# Substitutions in a minibinder against ribosome biogenesis GTPase A

The starting design is a 94-residue helical minibinder set against ribosome biogenesis GTPase A from Eubacteriaceae.

Target: MNIQWYPGHMAKATRLIKEDLKNVDVIIKLLDARAVIRSENKDFNKIINQKKSIKVFNKTDLADDNKTAEWIKYFKDNNEDVFFVDALNKKGLNDVVNYLNDIKVNFRANREVRAMVVGIPNVGKSMFINAITRKSNARTGNKPGVTLSKQWIKVKGEFYLLDTPGVLPPKFDNIEDGVCLASIGSVKETILDREELALKLIEFLIDKYPNDLINRYKLDSVDKLPLEVYEDIGRKRGFLLKGGEIDYLRTAVTVLDEFKNGNIGKISFDGVNDL

Starting design: SEEEEADRIEDLLIIQSMNAHLYKLLAKFYEALERGDYKKASFYKLPIAFGMQILADMAEEAARKGWEELVEIANKVIEETKKLIAELKERAAR

Folding the sequences together gives this model.
Amino acid sequence: MNIQWYPGHMAKATRLIKEDLKNVDVIIKLLDARAVIRSENKDFNKIINQKKSIKVFNKTDLADDNKTAEWIKYFKDNNEDVFFVDALNKKGLNDVVNYLNDIKVNFRANREVRAMVVGIPNVGKSMFINAITRKSNARTGNKPGVTLSKQWIKVKGEFYLLDTPGVLPPKFDNIEDGVCLASIGSVKETILDREELALKLIEFLIDKYPNDLINRYKLDSVDKLPLEVYEDIGRKRGFLLKGGEIDYLRTAVTVLDEFKNGNIGKISFDGVNDL
Amino acid sequence: SEEEEADRIEDLLIIQSMNAHLYKLLAKFYEALERGDYKKASFYKLPIAFGMQILADMAEEAARKGWEELVEIANKVIEETKKLIAELKERAAR
Repeated sequence: MNIQWYPGHMAKATRLIKEDLKNVDVIIKLLDARAVIRSENKDFNKIINQKKSIKVFNKTDLADDNKTAEWIKYFKDNNEDVFFVDALNKKGLNDVVNYLNDIKVNFRANREVRAMVVGIPNVGKSMFINAITRKSNARTGNKPGVTLSKQWIKVKGEFYLLDTPGVLPPKFDNIEDGVCLASIGSVKETILDREELALKLIEFLIDKYPNDLINRYKLDSVDKLPLEVYEDIGRKRGFLLKGGEIDYLRTAVTVLDEFKNGNIGKISFDGVNDL
Repeated sequence: SEEEEADRIEDLLIIQSMNAHLYKLLAKFYEALERGDYKKASFYKLPIAFGMQILADMAEEAARKGWEELVEIANKVIEETKKLIAELKERAAR
């Protein structure tokens, strides 16, 4: 199922993005490297496709290195300009800056290139913007003659970066998409059934990353039902209620937090084979 | 201002439309539970949770704008949705 579930909200978000696009030369789609497919809402491509865009996959430090290498080869073979970065540790950002500078030369523009960052919640948009501005010795300020209600950041006199959130709604086509987006933090856990989410995440990890799950929680085996593995984690961590029953909520919160922070391992929800 | 009031009215209409869509999703969730189709029931929980997240974000923005009535309306829809999820799960288990 797509974003049509809440069409009024979607229509407002679309209109606001279109208004911002009037002053933008290039769109930076900020995505999650753990979810190369699932972190992009392709329905918004129709809205922004009238402008030049690039994809920047953030949080590579949390992603499966083998899957990321396969993605890099795939995009190179398809002649797509994409970038894999770790904005928190300021890795890979030079390639993005160099690309934006090259756009200026290719446009033969008499002015700096104006870029807008859009992305789903919790993709690291603020961290990305800060890392780009600090690395490039950028100065914050409004430029006379530019829309004064928007904050633009001038980066080394070479391009402007729009300093307002371009938040794209996440897209849910199936339960697996929702588990992915919730697990990487795009949906707030407090409004979800955290025990059910953790169980679904454990089921995914049993299938795709059994050794990481075993090693993190010192499990004897994961060749059993996901609920049994869930309970084993609770026992191994001592998450017990009075009377010896598993504290299912505490176990869920711990598994979800440790996954989100990369403590279970470098795990990706999708790879090239999922296309 | 007239522009600010128009923006407030637009958000009110969005909240009301979202409430209607949430009820449709809750009905599908309950229908799946009654049939024992727990995979389908779990599927509908995600768009319901997403709707509540949108409402919470709208409430936060409304609070920043001083639109306390919209904050109350959005939060009421969220609380009713949470109560209905729990009630429908209990009814289906009987």

Binder helix 1 lies along the target's N-terminal segment, from Trp5 to Arg15. Helix 2 bridges that segment and the target region from Pro170 to Glu196, while helix 3 adds a salt bridge to target Asp193. All structures and binding changes here are computed from predicted interfaces rather than measured.

## Lys28 to Ile

Binder Lys28, in helix 1, makes no persistent contact with the target. The variant outperforms the start in silico and becomes the working design. Ile28 makes no persistent contact either. Binder Phe43 gains packing against target Ile3, but nothing at position 28 itself explains the improvement.

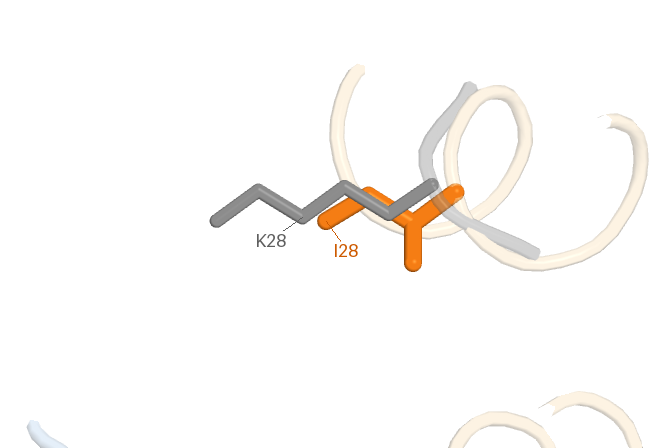
Lys28 to Ile, with the old side chain gray and the new one orange; target residues, blue in close-ups, are too distant to appear here. Only one of the repeated predictions is pictured each time, with dashes for its possible hydrogen bonds; the text follows the consensus of the predictions, so the two can differ.

## Ala49 to Glu and Phe50 to Gly

In binder helix 2, Ala49 rests against target Ile191 and Leu192, and Phe50 against target Pro170. Changing both gives a poorer predicted binder, which is set aside. Glu49 keeps the packing and hydrogen-bonds to the target's Asp193 backbone, while Gly50 loses steady contact. Removing the ring and putting flexible glycine in a helix could both be costly, though the glutamate may contribute.

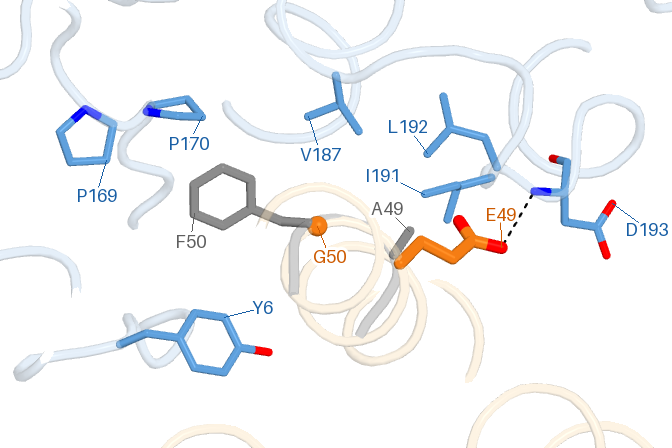
Ala49 to Glu and Phe50 to Gly, with target Pro170, Ile191, Leu192 and Asp193.

## Ile14 to Tyr

Ile14, on binder helix 1, packs against Gly8, His9 and Lys12 of a target helix. This variant is far inferior by the score and is dropped. Tyr14 still meets target Gly8 and His9, and hydrogen-bonds to the His9 backbone, but loses Lys12. The ring is probably too bulky for this close approach between helices.

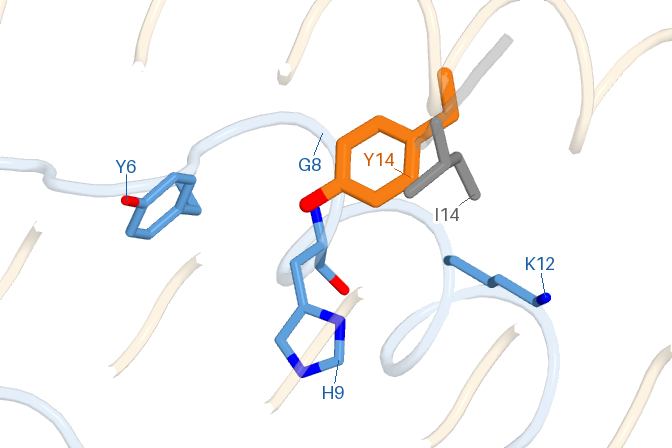
Ile14 to Tyr, with target Tyr6, Gly8, His9 and Lys12.

## Phe50 to Gly and Gln53 to Glu

Binder Phe50 contacts target Pro170, while Gln53, a turn along helix 2, lies against target Val187 and Lys188 and hydrogen-bonds to the latter's backbone. The pair underperforms the working design in silico and is not kept.

Glu53 retains the hydrogen bond but packs only on target Val187. Gly50 merely grazes target Tyr6 and Phe172, and binder Leu46 loses Phe172. Both variants with Gly50 fall back, suggesting that the phenylalanine matters, although neither isolates it.

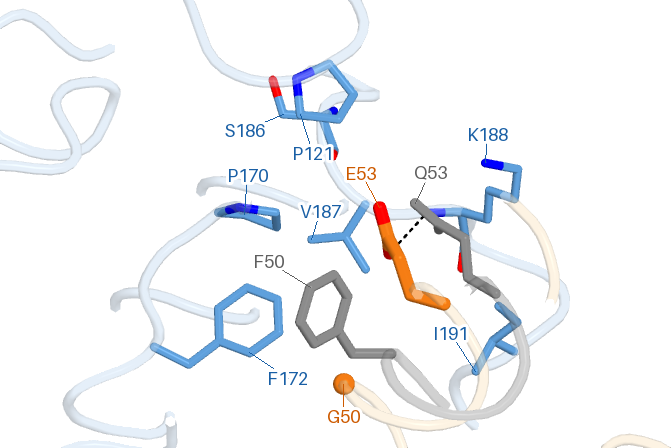
Phe50 to Gly and Gln53 to Glu, with target Pro170, Phe172, Val187 and Lys188.

## Ile14 to Ser and Asp57 to Glu

Binder Ile14 sits against target Gly8, His9 and Lys12, and Asp57 in helix 2 forms a salt bridge with target Lys188. The result is a much poorer predicted binder, so the working design stands. The complex cannot be placed reliably enough to read contacts. Small, polar serine plausibly gives up isoleucine's hydrophobic packing, but the longer acid at 57 could share the blame.

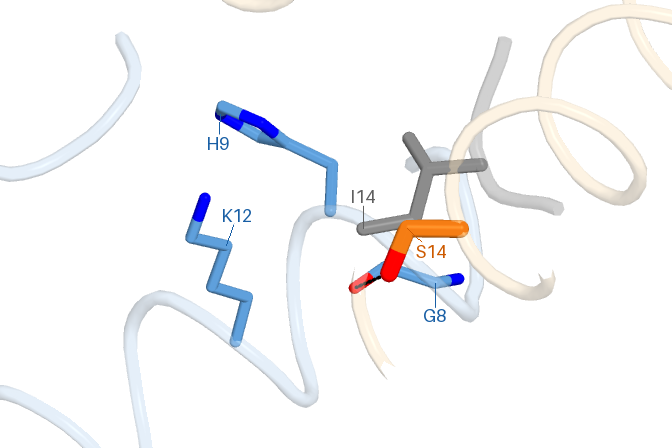
Ile14 to Ser, with target Gly8, His9 and Lys12.

## His21 to Glu and Lys39 to Glu

His21 in binder helix 1 packs against target Tyr6 and Pro7 and hydrogen-bonds to the target's Trp5 backbone. Binder Lys39, in helix 2, has no regular partner. This variant is superior by the score, and both substitutions are carried forward.

Glu21 preserves the packing, with its hydrogen bond now going to the target's Tyr6 backbone, and binder Tyr44 comes to rest on target Trp5. Glu39 lies near the like-charged target Glu176, hardly an obvious benefit. A better fit along the target's N-terminal loop may be responsible, but neither substitution can be credited alone.

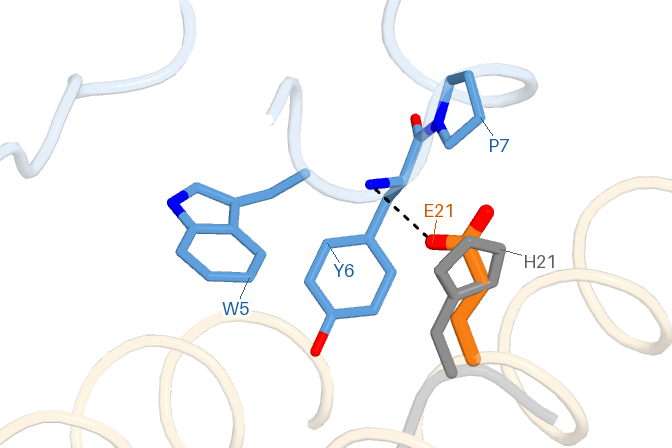
His21 to Glu, with target Trp5, Tyr6 and Pro7.

## Ile48 to Thr

Ile48 in binder helix 2 only brushes target Tyr6. The variant performs about equally in silico and is not adopted. Thr48 is just as peripheral, which probably explains the tolerance. Binder Glu21 loses its hydrogen bond to target Tyr6 without evident cost.

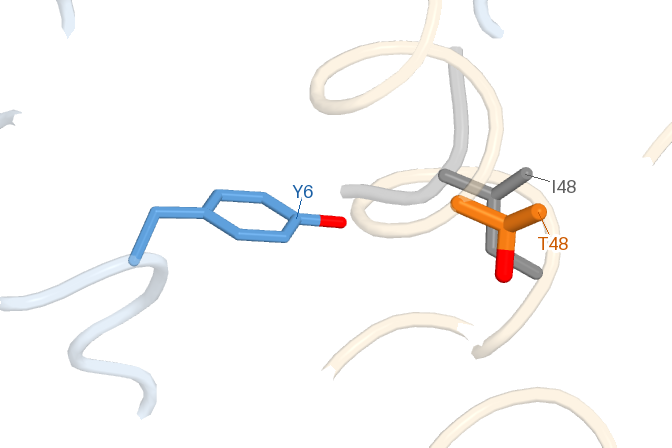
Ile48 to Thr, with target Tyr6.

## Glu10 to Arg

Binder Glu10, in helix 1, forms a salt bridge with target Arg15. Reversing its charge leaves the score essentially level, and Glu10 stays. Arg10 packs against target Arg15 despite their like charges. Elsewhere, binder Glu61 pairs with target Lys12 and binder Phe50 reaches target Trp5, while binder Lys45 and Lys89 lose their bridges to target Asp193. These changes may offset one another.

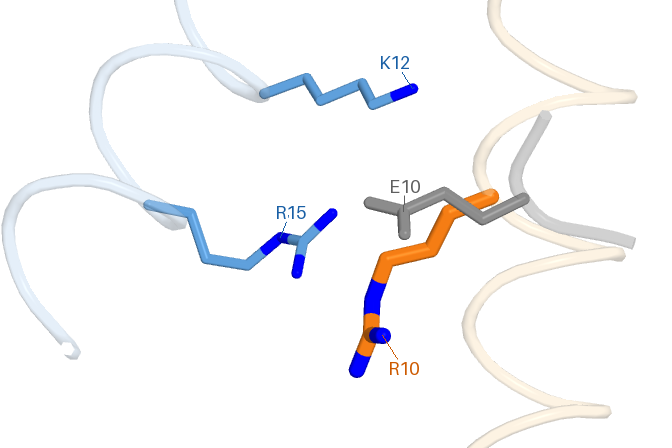
Glu10 to Arg, with target Lys12 and Arg15.

## Pro47 to Gln

Pro47, within binder helix 2, packs against target Trp5, and its backbone hydrogen-bonds to target Tyr6. The variant outperforms the working design by a wide margin in silico and takes its place.

Gln47 keeps the backbone bond, adds hydrogen bonds to target Trp5 and the target's Phe172 backbone, and packs against Phe172. Binder Glu39 now pairs with target Lys200 and binder Leu46 reaches target Val179, although binder Leu25 and Phe43 leave target Trp5. Glutamine's amide likely helps by linking two target loops, and restoring the backbone NH that proline lacks may also steady the helix.

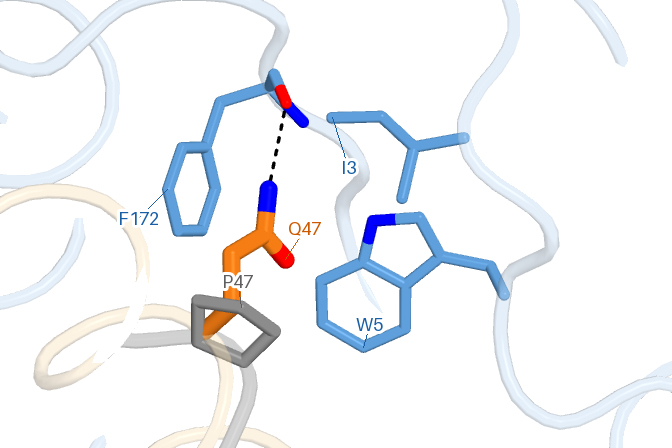
Pro47 to Gln, with target Ile3, Trp5 and Phe172.

## Glu39 to Pro and Lys89 to Phe

Binder Glu39 forms a salt bridge with target Lys200, as does helix 3's Lys89 with target Asp193. The double variant is a comparable predicted binder and is not retained. Neither new residue holds a target contact, while binder Leu25 regains target Trp5. The two bridges appear dispensable, perhaps because water competes for such charges.

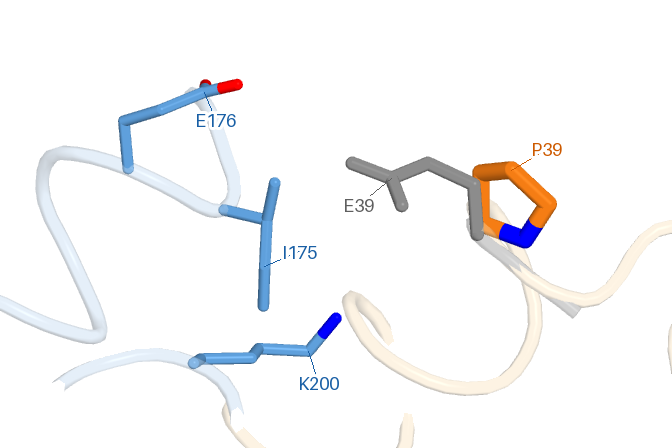
Glu39 to Pro, with target Ile175, Glu176 and Lys200.

## Ile28 to Lys

Binder Ile28 has no lasting target contact, and this substitution restores the starting residue. The score hardly moves, and Ile28 remains. Lys28 just skims target Asn2. Isoleucine's earlier advantage may therefore depend on the surrounding sequence, or may never have been robust.

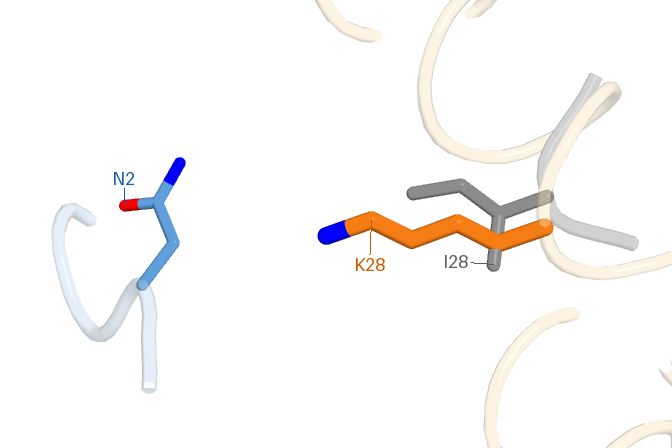
Ile28 to Lys, with target Asn2.

## Leu22 to Phe

Leu22 on binder helix 1 packs against target Tyr6. In silico the variant roughly matches the working design, which keeps leucine. Phe22 contacts the same tyrosine, so either hydrophobic side chain seems adequate.

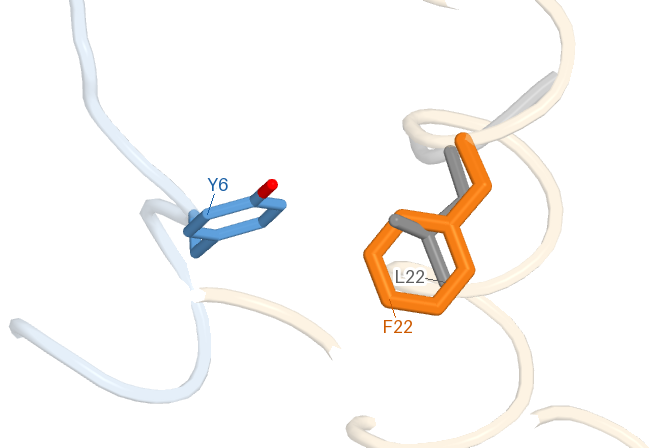
Leu22 to Phe, with target Tyr6.

## Lys89 to Tyr

Binder Lys89 pairs with target Asp193. This variant is neither a better nor a poorer predicted binder, and it is left aside. Tyr89 scarcely reaches the aspartate, and binder Glu39 loses its bridge to target Lys200, again suggesting that these ion pairs add little.

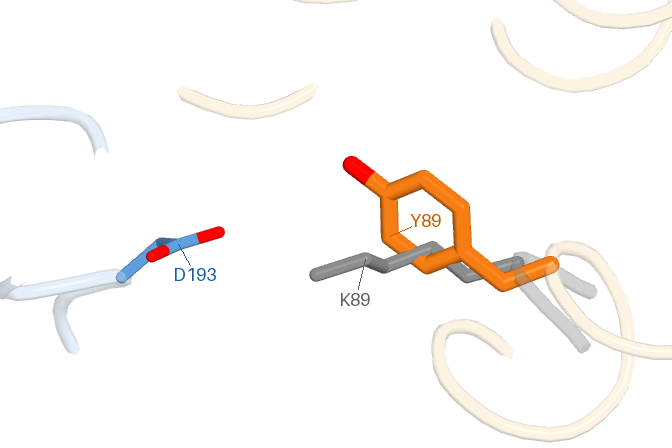
Lys89 to Tyr, with target Asp193.

## Ile14 to Val

Binder Ile14 nestles against target Gly8, His9 and Lys12. The variant is about level by the score, and isoleucine is retained. Val14 preserves all these contacts. Set beside tyrosine and serine, it suggests that the site suits a compact, branched hydrophobic residue.

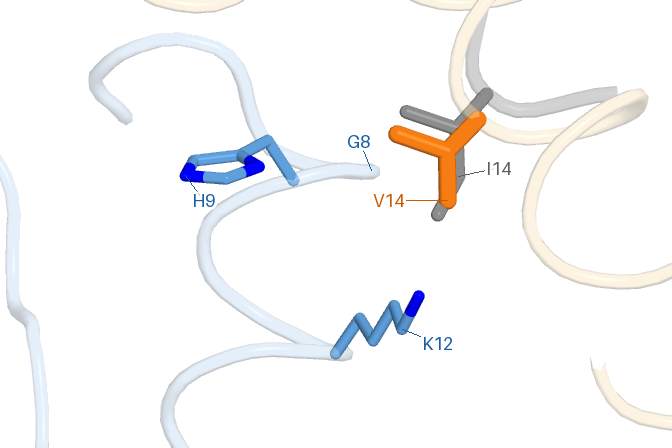
Ile14 to Val, with target Gly8, His9 and Lys12.

## Ala49 to Gly and Ile54 to Met

In binder helix 2, Ala49 now only grazes target Val187, Ile191 and Leu192, while Ile54 packs against target Trp5, Tyr6, His9 and Pro169. The pair makes little difference in silico and is not carried forward. Gly49 keeps the same glancing contacts, and Met54 holds only target Tyr6 and His9. New packing, including binder Met18 on target His9 and binder Leu46 on target Leu192, may compensate.

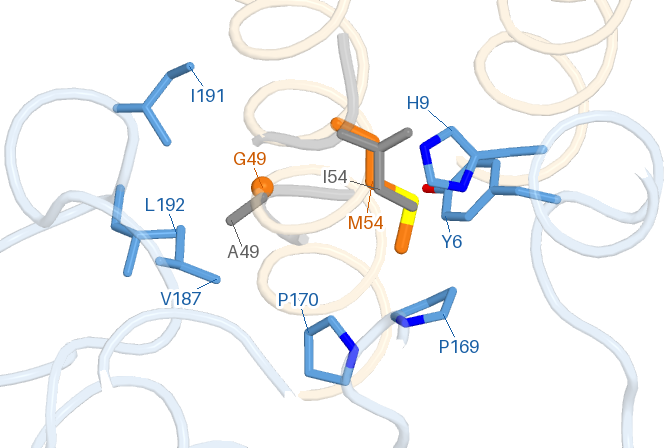
Ala49 to Gly and Ile54 to Met, with target Tyr6, His9, Pro169, Val187, Ile191 and Leu192.

## What the target asks of a binder

The best design carries Lys28 to Ile, His21 to Glu, Lys39 to Glu and Pro47 to Gln. It is a far better predicted binder than the start, with a confidently modelled interface.

Final design: SEEEEADRIEDLLIIQSMNAELYKLLAIFYEALERGDYEKASFYKLQIAFGMQILADMAEEAARKGWEELVEIANKVIEETKKLIAELKERAAR

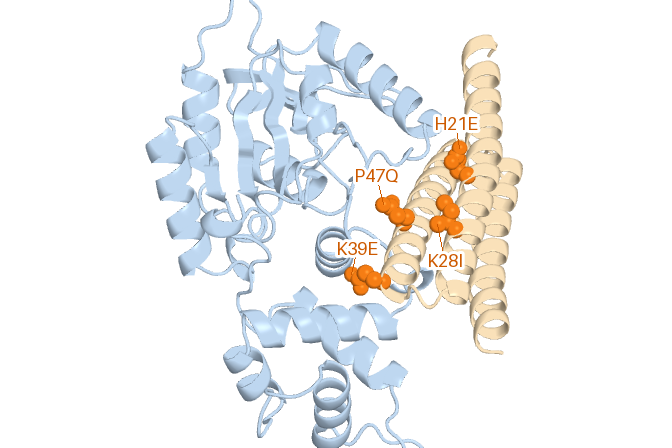
The final complex, with the target pale blue, the binder pale orange and side chains that differ from the start as orange spheres.

The predictions most clearly favor glutamine at binder position 47, bonding to the target loops at Trp5 and Phe172. They favor isoleucine or valine at 14, against target Gly8, His9 and Lys12, and probably phenylalanine at 50, in the largely hydrophobic patch around target Pro170, Phe172 and Val187. Binder positions 22 and 54 cover target Tyr6 and tolerate the alternative hydrophobic residues tried. Binder Glu21 and Glu39 are supported only as a pair, and the salt bridges from positions 10, 39 and 89 look optional.

The predictions argue against proline at binder position 47 and tyrosine at 14 and, less certainly because other substitutions came with them, against serine at 14 and glycine at 50.